Shaping a minibinder against a Knr4/Smi1-like protein

A tryptophan sits on a loop of our target, offering a broad aromatic face in a site rich in aspartates. The target is a Knr4/Smi1-like domain-containing protein from Symmachiella, possibly just one domain of it, and the binder is a helical miniprotein of 64 residues. All structures and binding changes here come from computer prediction, with nothing measured at the bench.

Target sequence: MTWQEKLETTRRFCEQDDSLENYFGTAEGAPEEFMAALRDRFPFVDDDYLSFLRVSDGASFDICTLFGSGCSRYRGVIVELESLADDLEDIPEWEDIATENQLIPIGKTAWGDGLLMMPDQRIVVIDYIHQIPGEGRTLAQSFSTLMEEVFMGPQFPTIVAPDAWTPDSEDAWTHYLHQQGWWPEGNDK

Starting binder: SEFRQKLGRAMKRDLATMKENDFPQDLIEELESVLENFDKLSDEEVFKYAMKFARIVPNFELSQ

Computed backbone of the complex, before any changes:
Amino acid sequence: MTWQEKLETTRRFCEQDDSLENYFGTAEGAPEEFMAALRDRFPFVDDDYLSFLRVSDGASFDICTLFGSGCSRYRGVIVELESLADDLEDIPEWEDIATENQLIPIGKTAWGDGLLMMPDQRIVVIDYIHQIPGEGRTLAQSFSTLMEEVFMGPQFPTIVAPDAWTPDSEDAWTHYLHQQGWWPEGNDK
Amino acid sequence: SEFRQKLGRAMKRDLATMKENDFPQDLIEELESVLENFDKLSDEEVFKYAMKFARIVPNFELSQ
């Protein structure tokens, strides 16, 4: 299933069932001028991320939030970039992130790790307190893989750690992924 | 452990957000109690509380 099909399936599920109310959220699409501005500033931006923003101006997937234009209830990518540049200005590897345009902070985890889109379009998870940009852990090779295989797929546990740690399978998001067949239960080990 | 401490910091941030946005007082008191007893909680309990509040406070950027 493509990420577009998975996202639509989940939206339709939530129209009939409220068990995911605190786990999954979307918004109306971002203003079209935002996608053009994002591409001009970050030529490497993944076209799948822009396609996502057209249908949802940010989203939440259990323990992760994706940012957008700042026009929805979800935080803006540019606001986040500027905030990081301010907060990390005394650290040489971070001090010029708002002007060098070499990374896009497209989201965060519930515990404050950043989700960065790198110039090669990999999505990395990074601890801003203890790491510098090159030290981030690759979570997905592309935005489409992040959506299809990580947020709505069998690699969801890797958000927390790369090893065999598995979230509580009784929580609603984990149950939903198993129920859809997007994370087969026999693959936990 | 480092991850446990990271979850503690996230819960402290969530508490500040709840206080600034006038969340229900019983939720605020629950999280205050969790943080007061943080050192007594198992790693599993810390993770469950951290995720509970992360889901309750998903968008502290809801202001205009």

That tryptophan is the target's W111. At the start, F3, K6, L7 and A10 on the binder's first helix lie against it, as does M51 on the third. Each design applies script-chosen substitutions to the working design, meaning the best so far, and is compared with it. Substitutions always refer to the binder.

1. In this binder, E29D is not predicted to alter binding. Position 29 is on the second helix, and neither glutamate nor the shorter aspartate makes steady contact with the target. The starting binder remains the working design.

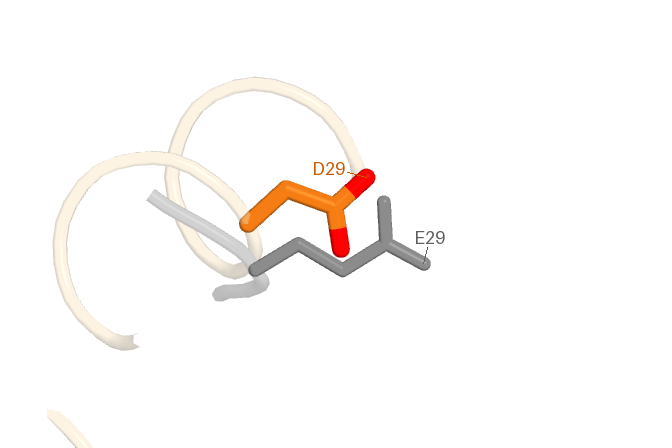
E29D, with no target residue near enough to draw; in the close-ups, old side chains are gray, new ones orange and target residues blue. These views use one predicted model apiece and draw its polar contacts as dashes; the discussion ignores those that don't recur across predictions.

2. According to the prediction, the E61R variant binds about as well as the working design. E61, on the third helix, only grazes the target's R73, and arginine finds no lasting partner. The binder's R55 gains a salt bridge to the target's D171, to no evident benefit, and we keep E61.

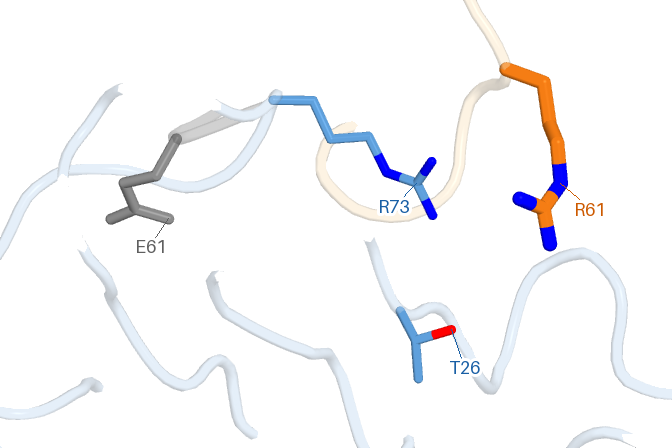
E61R near target T26 and R73, with the old binder overlaid on the new pose.

3. The predicted effect of K6L on binding is unfavorable. K6 lays its hydrocarbon stem against the target's W111 and forms salt bridges with D113 and D127. With leucine, the model cannot place the binder confidently. Leucine is greasy but uncharged, so the lost pairing with the aspartates is a likely cause. K6 stays.

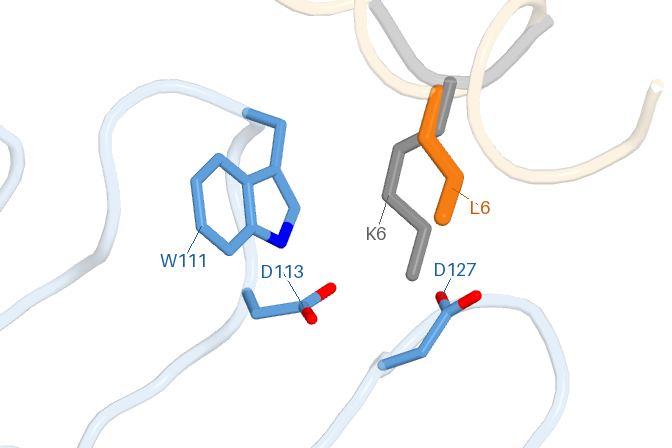
K6L beside target W111, D113 and D127.

4. R55Y on the binder sends predicted binding down. From the third helix, R55 rests on the target's Y23 and forms a salt bridge with its D62. Tyrosine could in principle stack on Y23 but cannot supply the charge, and no reliable pose emerges. We keep arginine.

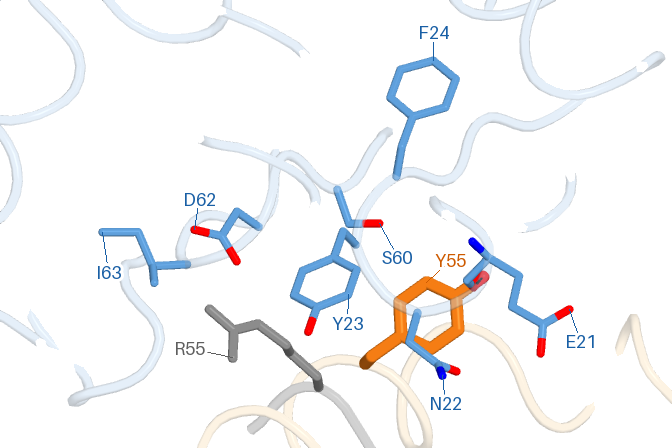
R55Y with nearby target residues, including N22, Y23 and D62.

5. Together, F47I, R55M and E61W are predicted to reduce binding. These third-helix substitutions remove the ring that touches the target's W165, take away the charge that pairs with its D62, and add bulk near its R73. The binder's placement becomes uncertain, and the blame cannot be divided among them. None is kept.

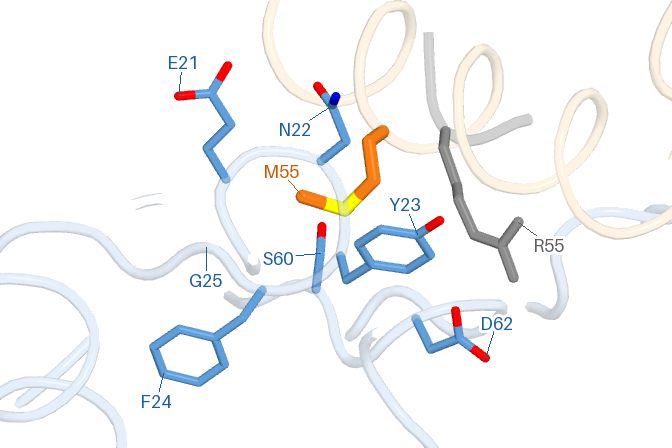
R55M with nearby target residues, including N22, Y23 and D62.

6. The E2D variant is expected to bind much like the working design. Near the start of the first helix, E2 sits close to the target's similarly charged D127, and aspartate leaves that mismatch in place. The bridge from binder R55 to target D171 appears again, but the working design is unchanged.

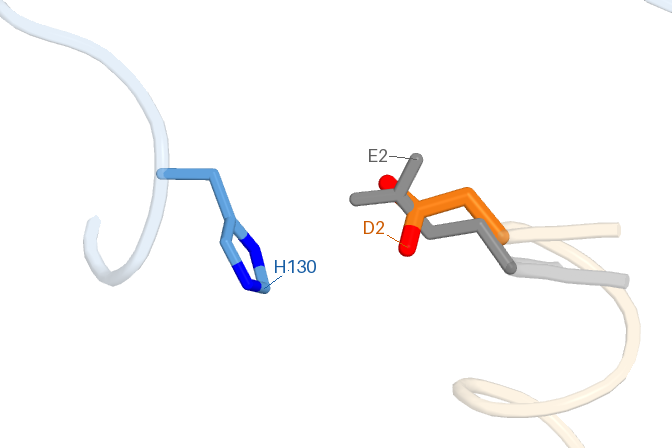
E2D near target H130.

7. For K6W, the computed effect on binding is unfavorable. As with leucine, the model finds no convincing arrangement. A large ring might seem a good partner for the target's W111, but it cannot replace lysine's salt bridges to D113 and D127, which probably matter more. K6 stays again.

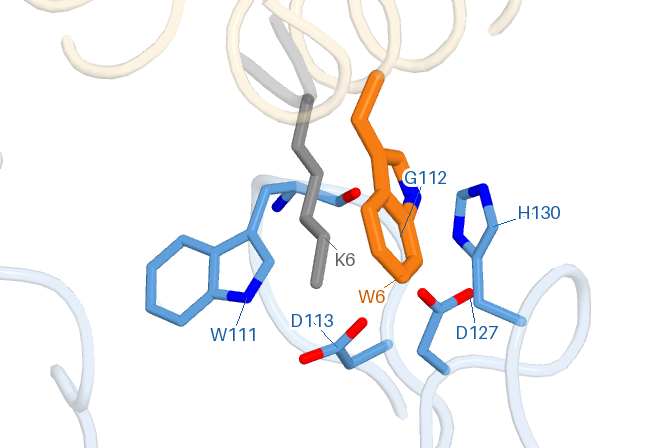
K6W among target W111, G112, D113, D127 and H130.

8. F3M, F47Y and P58L on the binder move predicted binding up, and the pose shifts. M3 keeps phenylalanine's contact with the target's V160 but leaves W111. Y47 still touches W165 and also reaches V160 and P167. L58 brushes the target's D62 as well as T65, and replacing proline may steady the third helix. No single substitution can take the credit, and all three enter the working design.

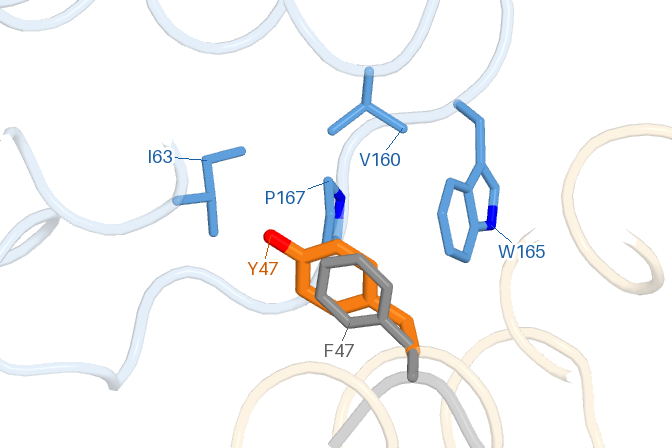
F47Y with target I63, V160, W165 and P167.

9. In this binder, R55W lowers predicted binding. Tryptophan looks well accommodated: it lies against the target's N22, Y23 and D62, and hydrogen bonds to both the side chain and backbone of D62. The salt bridge is gone, however, which suggests that these neutral contacts are no substitute for charge. R55 is retained.

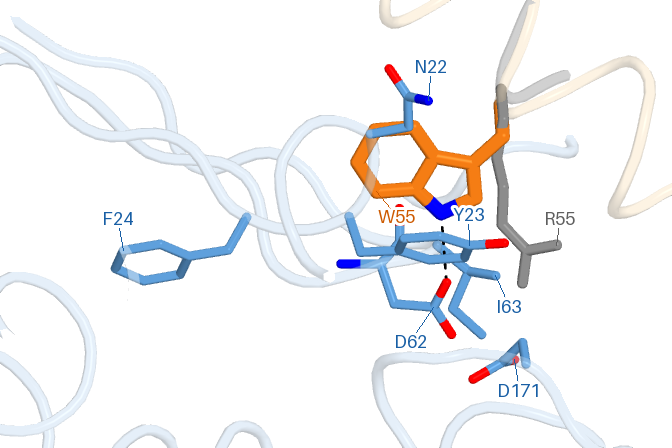
R55W with nearby target residues, including N22, Y23, D62 and D171.

10. According to the prediction, the variant with D43T and R55E binds worse than the working design. Position 43, on the third helix, has no steady target contact before or after. E55 still touches the target's Y23 but puts negative charge near its D62 and D171, while the binder's M51 loses contact with W111. Repulsion is a plausible cause, though the pair is not tested separately. Both are dropped.

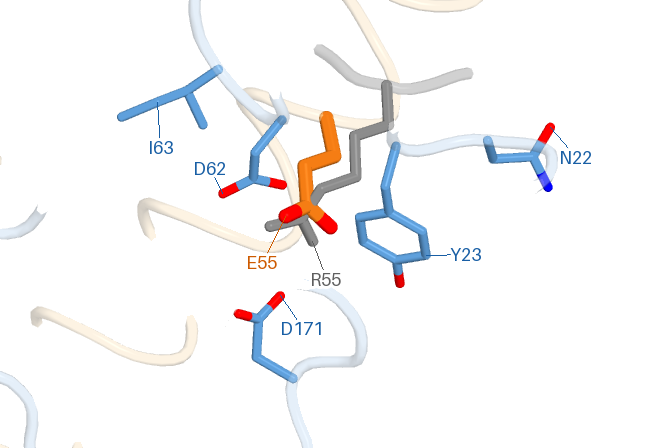
R55E beside target N22, Y23, D62, I63 and D171.

11. The modelled effect of K6H with Y47E on binding is unfavorable. Histidine is shorter than lysine and mostly neutral, making it a poor partner for the target's D113 and D127. Glutamate brings charge to where tyrosine lay on V160, W165 and P167. Either could explain why no dependable pose is found, and neither is kept.

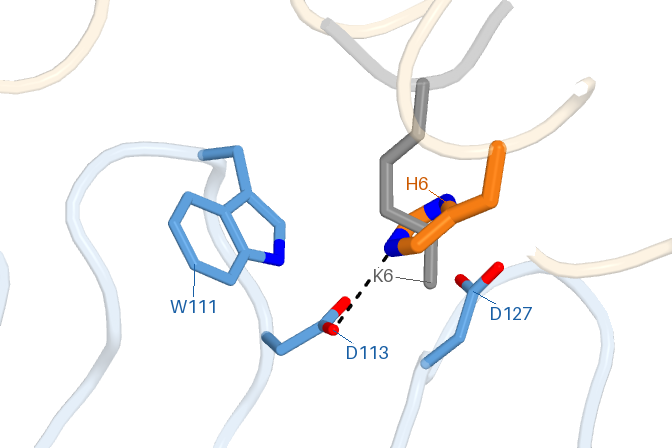
K6H beside target W111, D113 and D127.

12. D14F on the binder sends predicted binding sharply up. D14, on the first helix, has no steady partner, whereas phenylalanine settles against the target's A110 and W111. The gain probably comes from covering more of this nonpolar patch, perhaps helped by removing a negative charge near an acidic site. F14 joins the working design.

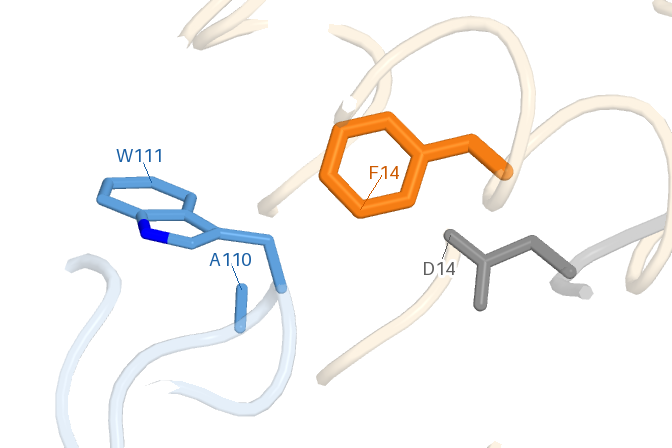
D14F beside target A110 and W111.

13. In this binder, M3F with Y47F is predicted to boost binding. With F14 present, the contacts at these positions have moved: M3 lies on the target's A164 and W165, with a backbone hydrogen bond to D163, and Y47 lies on T166 and P167. After the substitutions, F3 meets A161 and P162, and F47 meets A161 and W165. The rings may fit this nonpolar stretch better, though their separate contributions are unknown. Both are kept, restoring the starting residues.

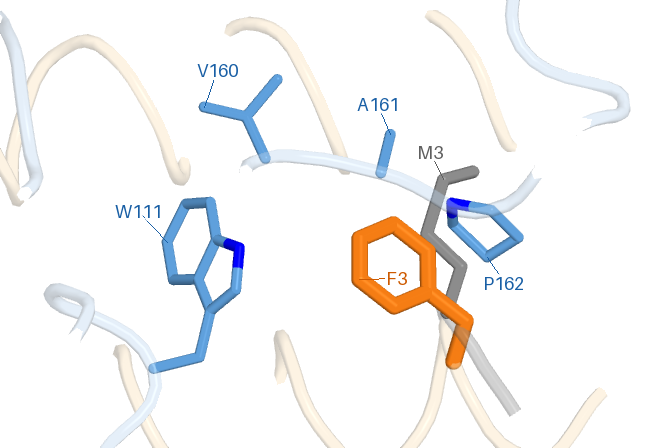
M3F with target W111, V160, A161 and P162, with the old binder overlaid on the new pose.

14. The variant carrying R9Y, E44Y and L62R is expected to bind far worse than the working design. R9 only skims the target's D127 and H130, and tyrosine there has no steady contact. Y44 trades glutamate's contact with W165 for a hydrogen bond to D168. At the end of the third helix, the binder's L62 rests on the target's Y74, while arginine instead touches S60 and hydrogen bonds to T65 and the backbone of D62 and C64. These polar contacts evidently do not offset the losses, and all three substitutions are dropped.

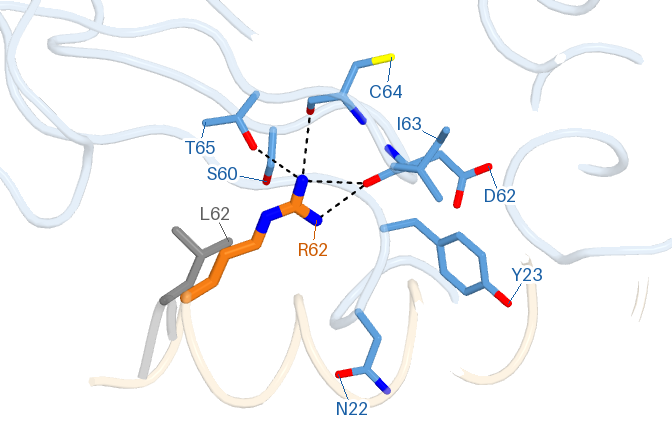
L62R with nearby target residues, including S60, D62, C64 and T65.

15. The predicted effect of L62G on binding is strongly unfavorable. Glycine makes a backbone hydrogen bond to the target's R73 but has no side chain to cover Y74, and it may loosen the helix end. As in design 14, the binder's L58 also leaves the target's T65. Both results fit a need for nonpolar bulk here, so L62 stays.

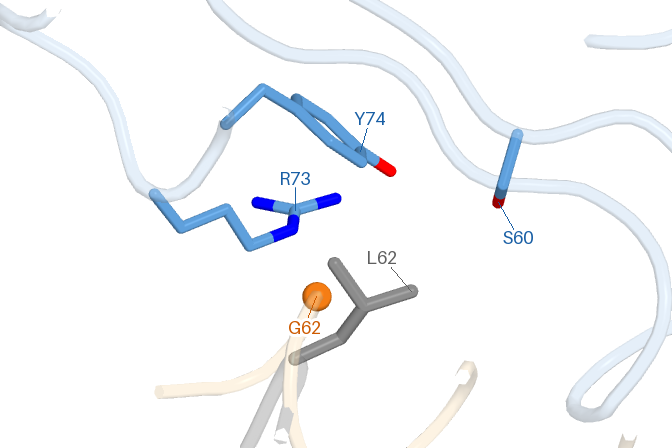
L62G near target S60, R73 and Y74.

The best binder overall is design 13, which has a confidently modelled interface and is predicted to bind far better than the start. Its only net substitutions are D14F and P58L.

Final binder: SEFRQKLGRAMKRFLATMKENDFPQDLIEELESVLENFDKLSDEEVFKYAMKFARIVLNFELSQ

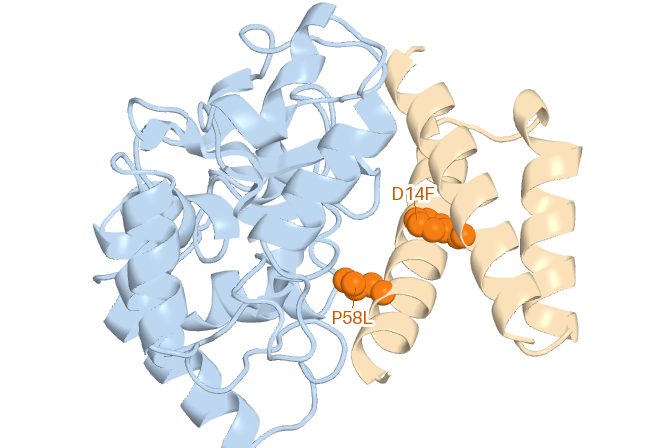
The final complex, with the target pale blue, the binder pale orange and side chains that differ from the start as orange spheres.

The predictions favor a binder that surrounds the target's W111 with nonpolar side chains. Binder L7, A10, A50, M51 and A54 all touch it, and phenylalanine at 14 gives the clearest gain from a single substitution. F3 and F47, favored as a pair, cover the target's A161, P162 and W165. Farther along, binder L58 lies on the target's I63 and T65, though its benefit is never isolated, and L62 covers Y74.

The predictions also favor long, positive side chains facing the target's aspartates: lysine at binder position 6 for D113 and D127, and arginine at 55 for target D62. The tested substitutions at 2, 29 and 61 make little difference. What to avoid, by these predictions, is trading K6 or R55 for neutral or acidic residues, or stripping the leucine from binder position 62, even when the replacement offers new hydrogen bonds.